The site considered here on the cation tolerance protein CutA from Nitrospirota mixes small and nonpolar side chains with lysine, arginine and glutamate. A binder must cover this surface without burying unpaired charges or bringing like charges together.

Target sequence: MKKVSTKVLIIMVTTASQKEAVRIGEEMVNAKLAACANVIPKIQSIYRWKGKTVKAREALLILKSTERGYHALEKAIKAMHTYEIPEIMAISVKEGLDQYMKWVRSEMHI

Starting nanobody (VHH): QWQLVESGGGLVQAGGSLRLSCTASGFDFSKNPNGWYRQTAGNEREWVAFIGPDGGTVYADSVKGRFTISRDNAKNTVYLQMNSLKPEDTAVYYCATIPREEGDGDLYWGQGTPVTVSS

Here is the predicted structure of the unmutated complex.
Amino acid sequence: MKKVSTKVLIIMVTTASQKEAVRIGEEMVNAKLAACANVIPKIQSIYRWKGKTVKAREALLILKSTERGYHALEKAIKAMHTYEIPEIMAISVKEGLDQYMKWVRSEMHI
Amino acid sequence: QWQLVESGGGLVQAGGSLRLSCTASGFDFSKNPNGWYRQTAGNEREWVAFIGPDGGTVYADSVKGRFTISRDNAKNTVYLQMNSLKPEDTAVYYCATIPREEGDGDLYWGQGTPVTVSS
Repeated sequence: MKKVSTKVLIIMVTTASQKEAVRIGEEMVNAKLAACANVIPKIQSIYRWKGKTVKAREALLILKSTERGYHALEKAIKAMHTYEIPEIMAISVKEGLDQYMKWVRSEMHI
Repeated sequence: QWQLVESGGGLVQAGGSLRLSCTASGFDFSKNPNGWYRQTAGNEREWVAFIGPDGGTVYADSVKGRFTISRDNAKNTVYLQMNSLKPEDTAVYYCATIPREEGDGDLYWGQGTPVTVSS
């Protein structure tokens, strides 16, 4: 039996544009799949694709959610994302302000 | 020029079913994330269901198990099968697309089709 905790996660999602990041962020917060969304409107991405180094201007969406909610969040983002293989990665939060962490858990739909 | 045309809305009794259709013209629907939103009086539009370019589907908790989104690429059409309808499903339903090649990630939608579920 797999234990699924309410441990807070930071989820990093790269999008083609600020508008896409804002749209996905709003949808995830409104659906209570994330408590909060932050958008960094411009990032410079540098990566390898089909043997070539590619440079792109993208945006970064940062979501606060939980381990319990992660798979539902990932599935929703993937269905709404314009990229074929979107960057979606979670980082476990080791420590944080207790009041803020409790607020994140309380805003989640579980 | 391209457009989205919704159809299939109407009045139905609670427990009934409706099938909404959304046909795109002037662009290839199959390469976009496509979905359905709904809006009740006095509220913001809310996401109901989405289908991704690879066919993966996702549903809002309020409709999961009752609604099914599907796509017919040959007809350039997305469907929303709505079963076991409840009065709280009463809303204007909007078909939505997120054009993949535009790069902005803007959401575009049609005129909406009203659905009324009587108790």

Residues are numbered sequentially along each chain, not by an antibody scheme. Every structure and binding outcome here is computed; none comes from measurement. Each design is built on, and compared with, the best so far, called the baseline.

## Design 1

Pro53Leu + Glu101Gly is predicted to improve binding. The starting nanobody cannot be placed reliably on CutA, whereas Leu53 in CDR2 now rests against target Tyr83 and Glu84. Gly101 in CDR3 makes no lasting contact. Added nonpolar contact may help, as may removing a charge, but the two effects are not separated. Both substitutions enter the baseline.

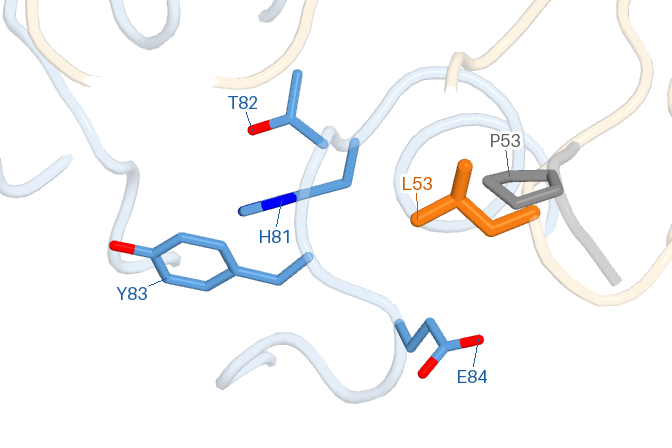
Pro53Leu is shown beside target Tyr83 and Glu84, with the old side chain gray, the new one orange and target residues blue. Here and below, any dashes link polar atoms that lie close in one sampled model; the text goes by what most predictions agree on, which may be fewer bonds.

## Design 2

Asp54Gln + Asp104Gly is predicted to be neutral, so the baseline stays. CDR2 position 54 trades a salt bridge to target Lys78 for a hydrogen bond and adds contact with target Glu84. CDR3 position 104 loses its backbone hydrogen bond to target Ser17. Gains and losses may cancel.

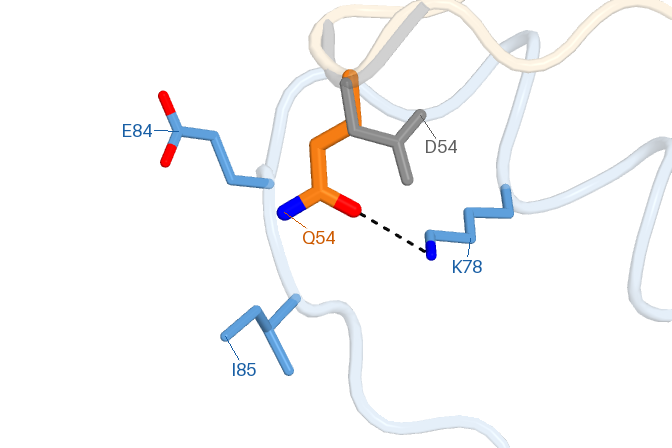
Asp54Gln is shown with target Lys78, Glu84 and Ile85.

## Design 3

Asp104Asn leaves predicted binding about the same and is not kept. Both residues form a backbone hydrogen bond with target Ser17, suggesting that the side-chain charge matters little here.

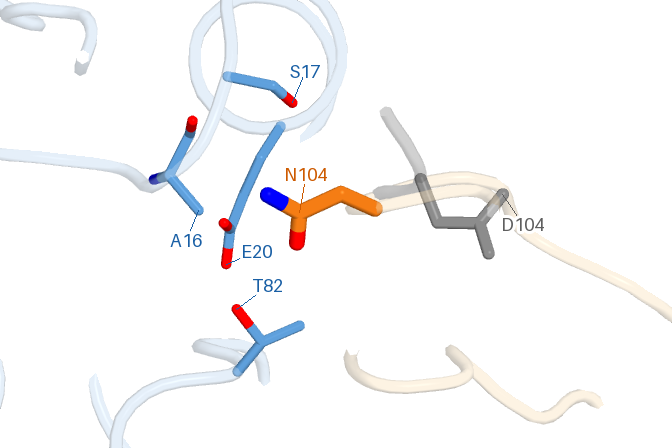
Asp104Asn is shown with target Ala16, Ser17 and Glu20.

## Design 4

Phe50Pro + Leu53Asp is computed to be strongly unfavorable and is dropped. In the baseline, CDR2 residue Phe50 lies against target Met80, and Leu53 against target Tyr83 and Glu84; the variant has no dependable binding mode. Proline may distort the strand, and aspartate may repel Glu84.

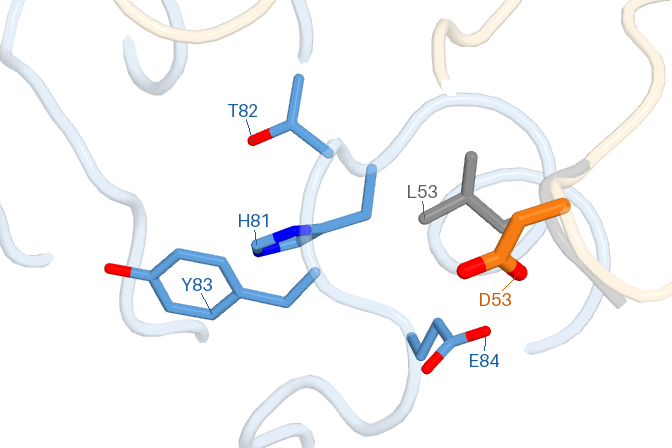
Leu53Asp is laid onto the baseline pose beside target Tyr83 and Glu84.

## Design 5

Phe50Trp + Leu53Gln + Asp104Leu is predicted to bind far worse and is discarded. The replaced residues contact target Met80, Tyr83, Glu84 and Ser17, and no reliable complex emerges without them. Extra bulk at binder position 50 or polarity at 53 could contribute, but neither is isolated.

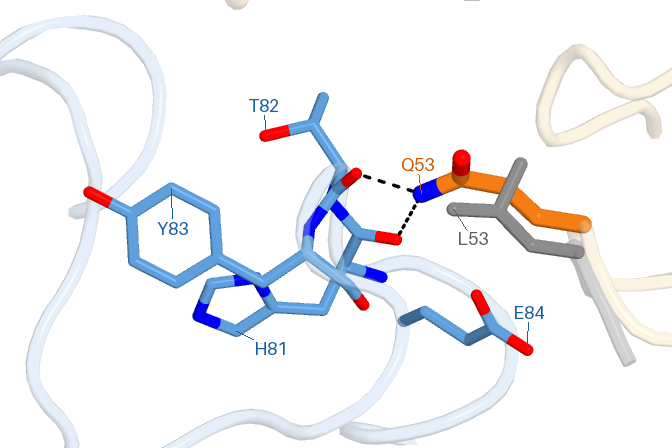
Leu53Gln is shown with target His81 through Glu84.

## Design 6

Asp28Thr + Leu53Pro is predicted to impair binding, and the baseline stands. CDR1 position 28 has no stable contact in either form. Pro53 still meets target Glu84 but loses Tyr83, which probably outweighs a new contact between binder Asp104 and target Lys19.

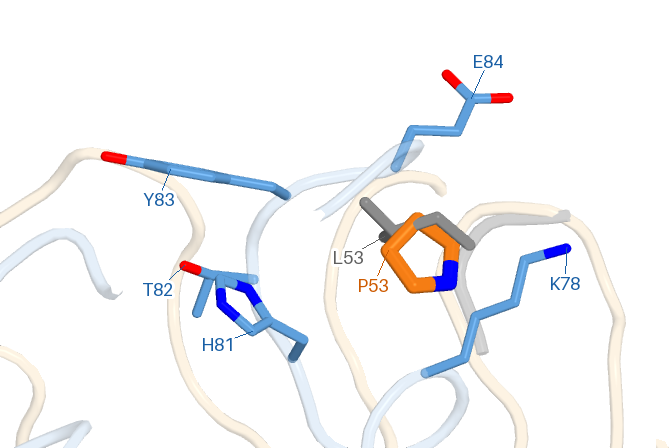
Leu53Pro is shown with target Thr82, Tyr83 and Glu84.

## Design 7

Gly52Glu + Val58Asp + Asp104Gln is predicted to be highly deleterious and is not retained. In the baseline CDR2, Gly52 grazes target Ala79 and Val58 covers target Lys75, Ala76 and Ala79. The variant's placement is uncertain, plausibly because carboxylates are costly to bury against these helical alanines.

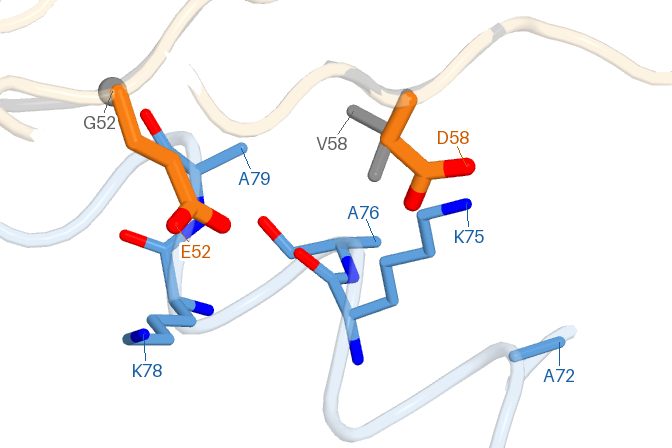
Val58Asp and Gly52Glu are laid onto the baseline pose near target Lys75, Ala76 and Ala79.

## Design 8

Asp54Gln + Gly56Asp + Asp104Gly is computed to be favorable. Where CDR2 residue Gly56 only brushes target Ala79, Asp56 forms a salt bridge with target Lys78. Binder Gln54 hydrogen-bonds to that lysine and contacts target Glu84, while Gly104 keeps the backbone bond to target Ser17.

Design 2 differs only in lacking Asp56, so Gly56Asp accounts for the gain in this background. It probably restores charge pairing with the lysine while leaving a neutral amide beside the glutamate. All three substitutions join the baseline.

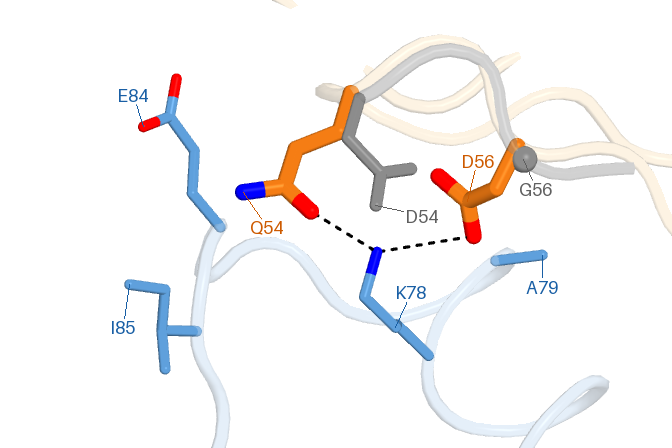
Asp54Gln and Gly56Asp are shown with target Lys78, Ala79 and Glu84.

## Design 9

With Leu53Arg + Gln54Asp + Gly104Asp, the nanobody is predicted to bind much worse, and the baseline holds. Leu53 spans target Thr82, Tyr83 and Glu84, but Arg53 keeps only Thr82. Binder Asp54 regains its salt bridge to target Lys78 yet sits near the like charge of Glu84. Hydrogen bonds from binder position 104 to target Ser17, and from binder Arg100 to the target Thr82 backbone, also disappear. The penalty may be shared among these changes.

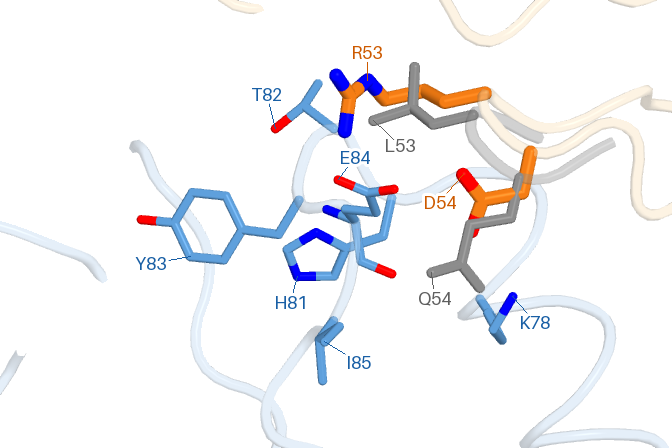
Leu53Arg and Gln54Asp are shown with target Lys78, Thr82, Tyr83 and Glu84.

## Design 10

Pro33Thr + Leu53Asn + Gly101Phe is predicted to impair binding severely and is set aside. In the baseline, CDR1 residue Pro33 sits against target Met80 and Thr82, Leu53 covers the adjoining loop, and Gly101 has no regular partner. The variant yields no credible pose, perhaps because two nonpolar contact residues become polar.

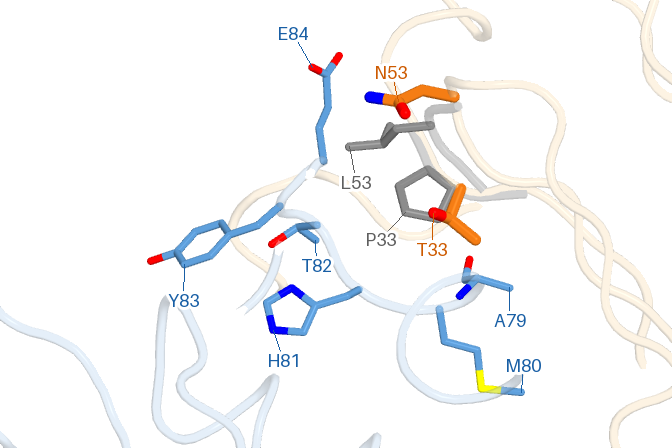
Leu53Asn and Pro33Thr are laid onto the baseline pose near target Met80, Thr82 and Tyr83.

## Design 11

Leu53Phe + Leu107Phe is computed to be unfavorable and is not adopted. The rings keep the leucines' partners: target Thr82 through Glu84 for position 53, and target Arg23 for CDR3 position 107. However, the hydrogen bond from binder Gln54 moves from target Lys78 to the Glu84 backbone, suggesting that added bulk shifts CDR2.

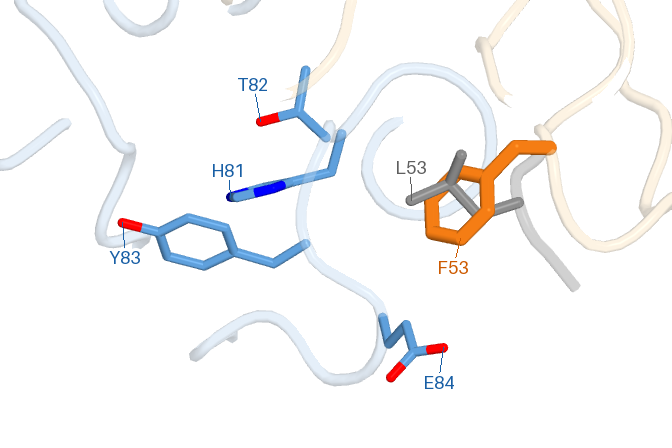
Leu53Phe is shown with target His81 through Glu84.

## Design 12

Leu107Pro is predicted to be beneficial and enters the baseline. Proline preserves the contact with target Arg23, and binder Ile98 gains one with target Thr82, although binder Asp106 loses its salt bridge to target Lys19. The restricted proline backbone may hold CDR3 in a better-fitting shape, worth more than that ion pair.

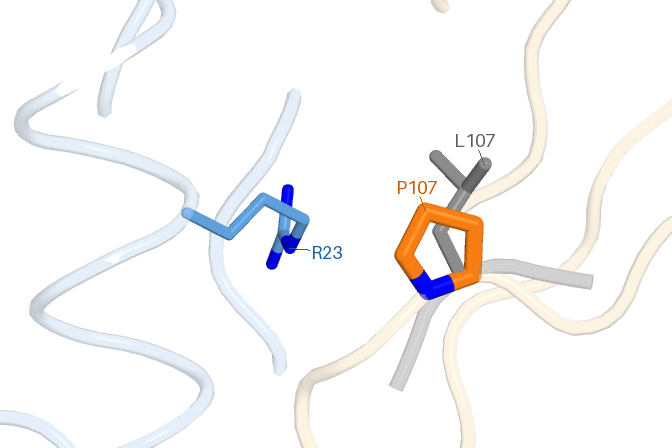
Leu107Pro is shown with target Arg23.

## Design 13

Thr57Asn + Val58Thr + Gly103Ala is computed to be very unfavorable and is rejected. Binder Thr57 and Gly103 only skim target Lys75 and Lys19, respectively, whereas Val58 lies against the helix bearing target Ala76 and Ala79. The variant cannot be positioned with confidence. A hydroxyl at position 58 may suit that patch poorly, though altered loop conformations could also contribute.

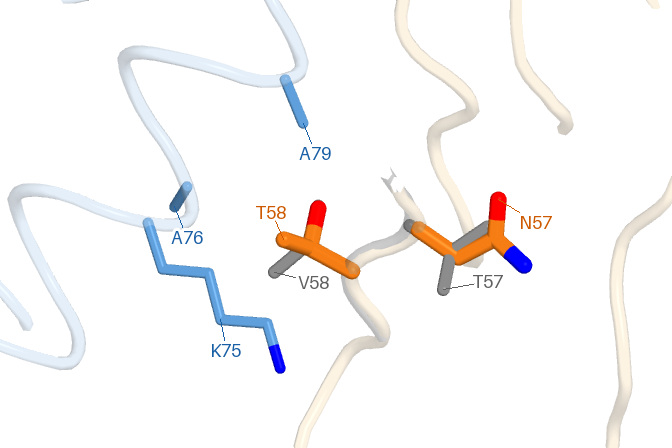
Val58Thr and Thr57Asn are laid onto the baseline pose near target Lys75, Ala76 and Ala79.

## Design 14

Asn32Tyr is predicted to be neutral and is not carried forward. Neither side chain at this CDR1 position engages the target consistently, which fits the lack of change.

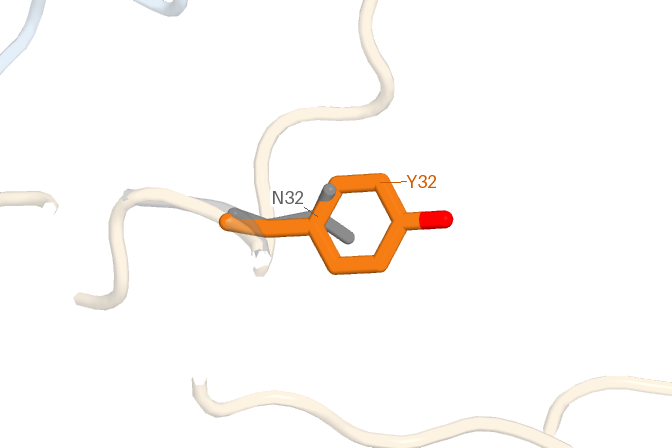
Asn32Tyr is shown with no target residue close enough to draw.

## Design 15

Pro33Val + Pro99Gln is predicted to bind worse, leaving the baseline in place. Val33 retains target Met80 and Thr82, and CDR3 position 99 stays at the edge of Thr82. Binder Asp56 even gains a hydrogen bond to the target Ala79 backbone, and Asp106 again pairs with target Lys19. The contacts do not explain the result; losing two prolines may loosen the loops.

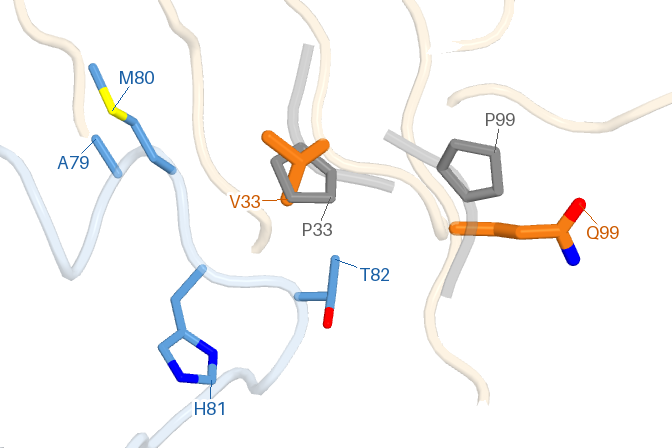
Pro33Val and Pro99Gln are shown with target Ala79 through Thr82.

## Design 16

Phe50Trp + Gly101Val is predicted to be deleterious and is not kept. Trp50 maintains contact with target Ala79 and Met80 and adds a hydrogen bond to the Ala79 backbone. Val101 loses glycine's faint contact with target Ala16 and Ser17.

CDR3 also rearranges: Gly103 takes over the backbone bond to target Ser17, Gly104 turns to target Arg23, and Asp106 exchanges packing against target Lys19 for a salt bridge. Crowding or loop strain may offset the new bonds, but the contacts do not settle the cause.

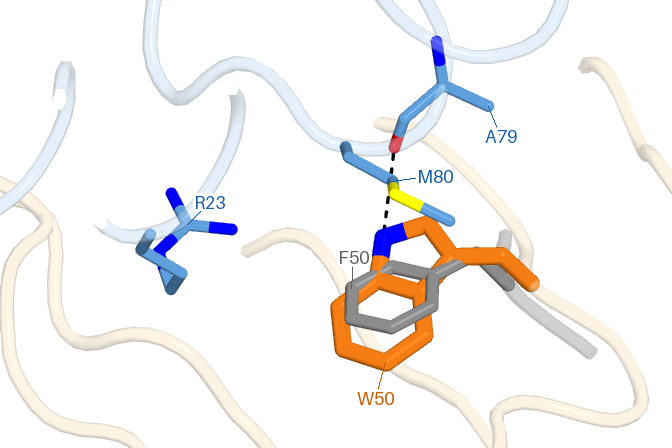
Phe50Trp is shown with target Arg23, Ala79 and Met80.

## What the predictions favor

Design 12 is the best overall, carrying Pro53Leu + Asp54Gln + Gly56Asp + Glu101Gly + Asp104Gly + Leu107Pro. It is predicted to bind far better than the start, with a moderately confident interface.

Its sequence is: QWQLVESGGGLVQAGGSLRLSCTASGFDFSKNPNGWYRQTAGNEREWVAFIGLQGDTVYADSVKGRFTISRDNAKNTVYLQMNSLKPEDTAVYYCATIPRGEGGGDPYWGQGTPVTVSS

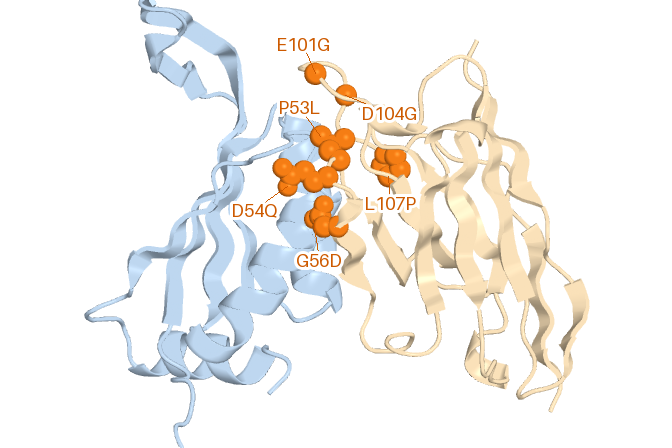
The whole complex shows the target in pale blue, the binder in pale orange and side chains that differ from the start as orange spheres.

The predictions favor nonpolar binder residues along the target helix and loop from Lys75 to Glu84: Val58 over the alanines, Phe50 and Pro33 against Met80, and Leu53 across Thr82 to Glu84. Target Lys78 is best served by an acid at binder position 56 alongside a neutral amide at 54.

In CDR3, the favored arrangement places Ile98 and Pro107 against target Arg23, while Gly104 and Gly105 form backbone hydrogen bonds with target Ser17 and Arg23, respectively. The framework adds contacts that no substitution tests: Tyr37 hydrogen-bonds to target Glu27, Asp61 to target His109, and Trp47 covers target Glu27, Ala31 and Met80.

The predictions disfavor polar or charged residues at binder positions 53 and 58, larger side chains at 50 and 53, and loss of the prolines at 33 and 99, although all of this evidence comes from combined substitutions. Extra hydrogen bonds or salt bridges do not by themselves ensure better predicted binding.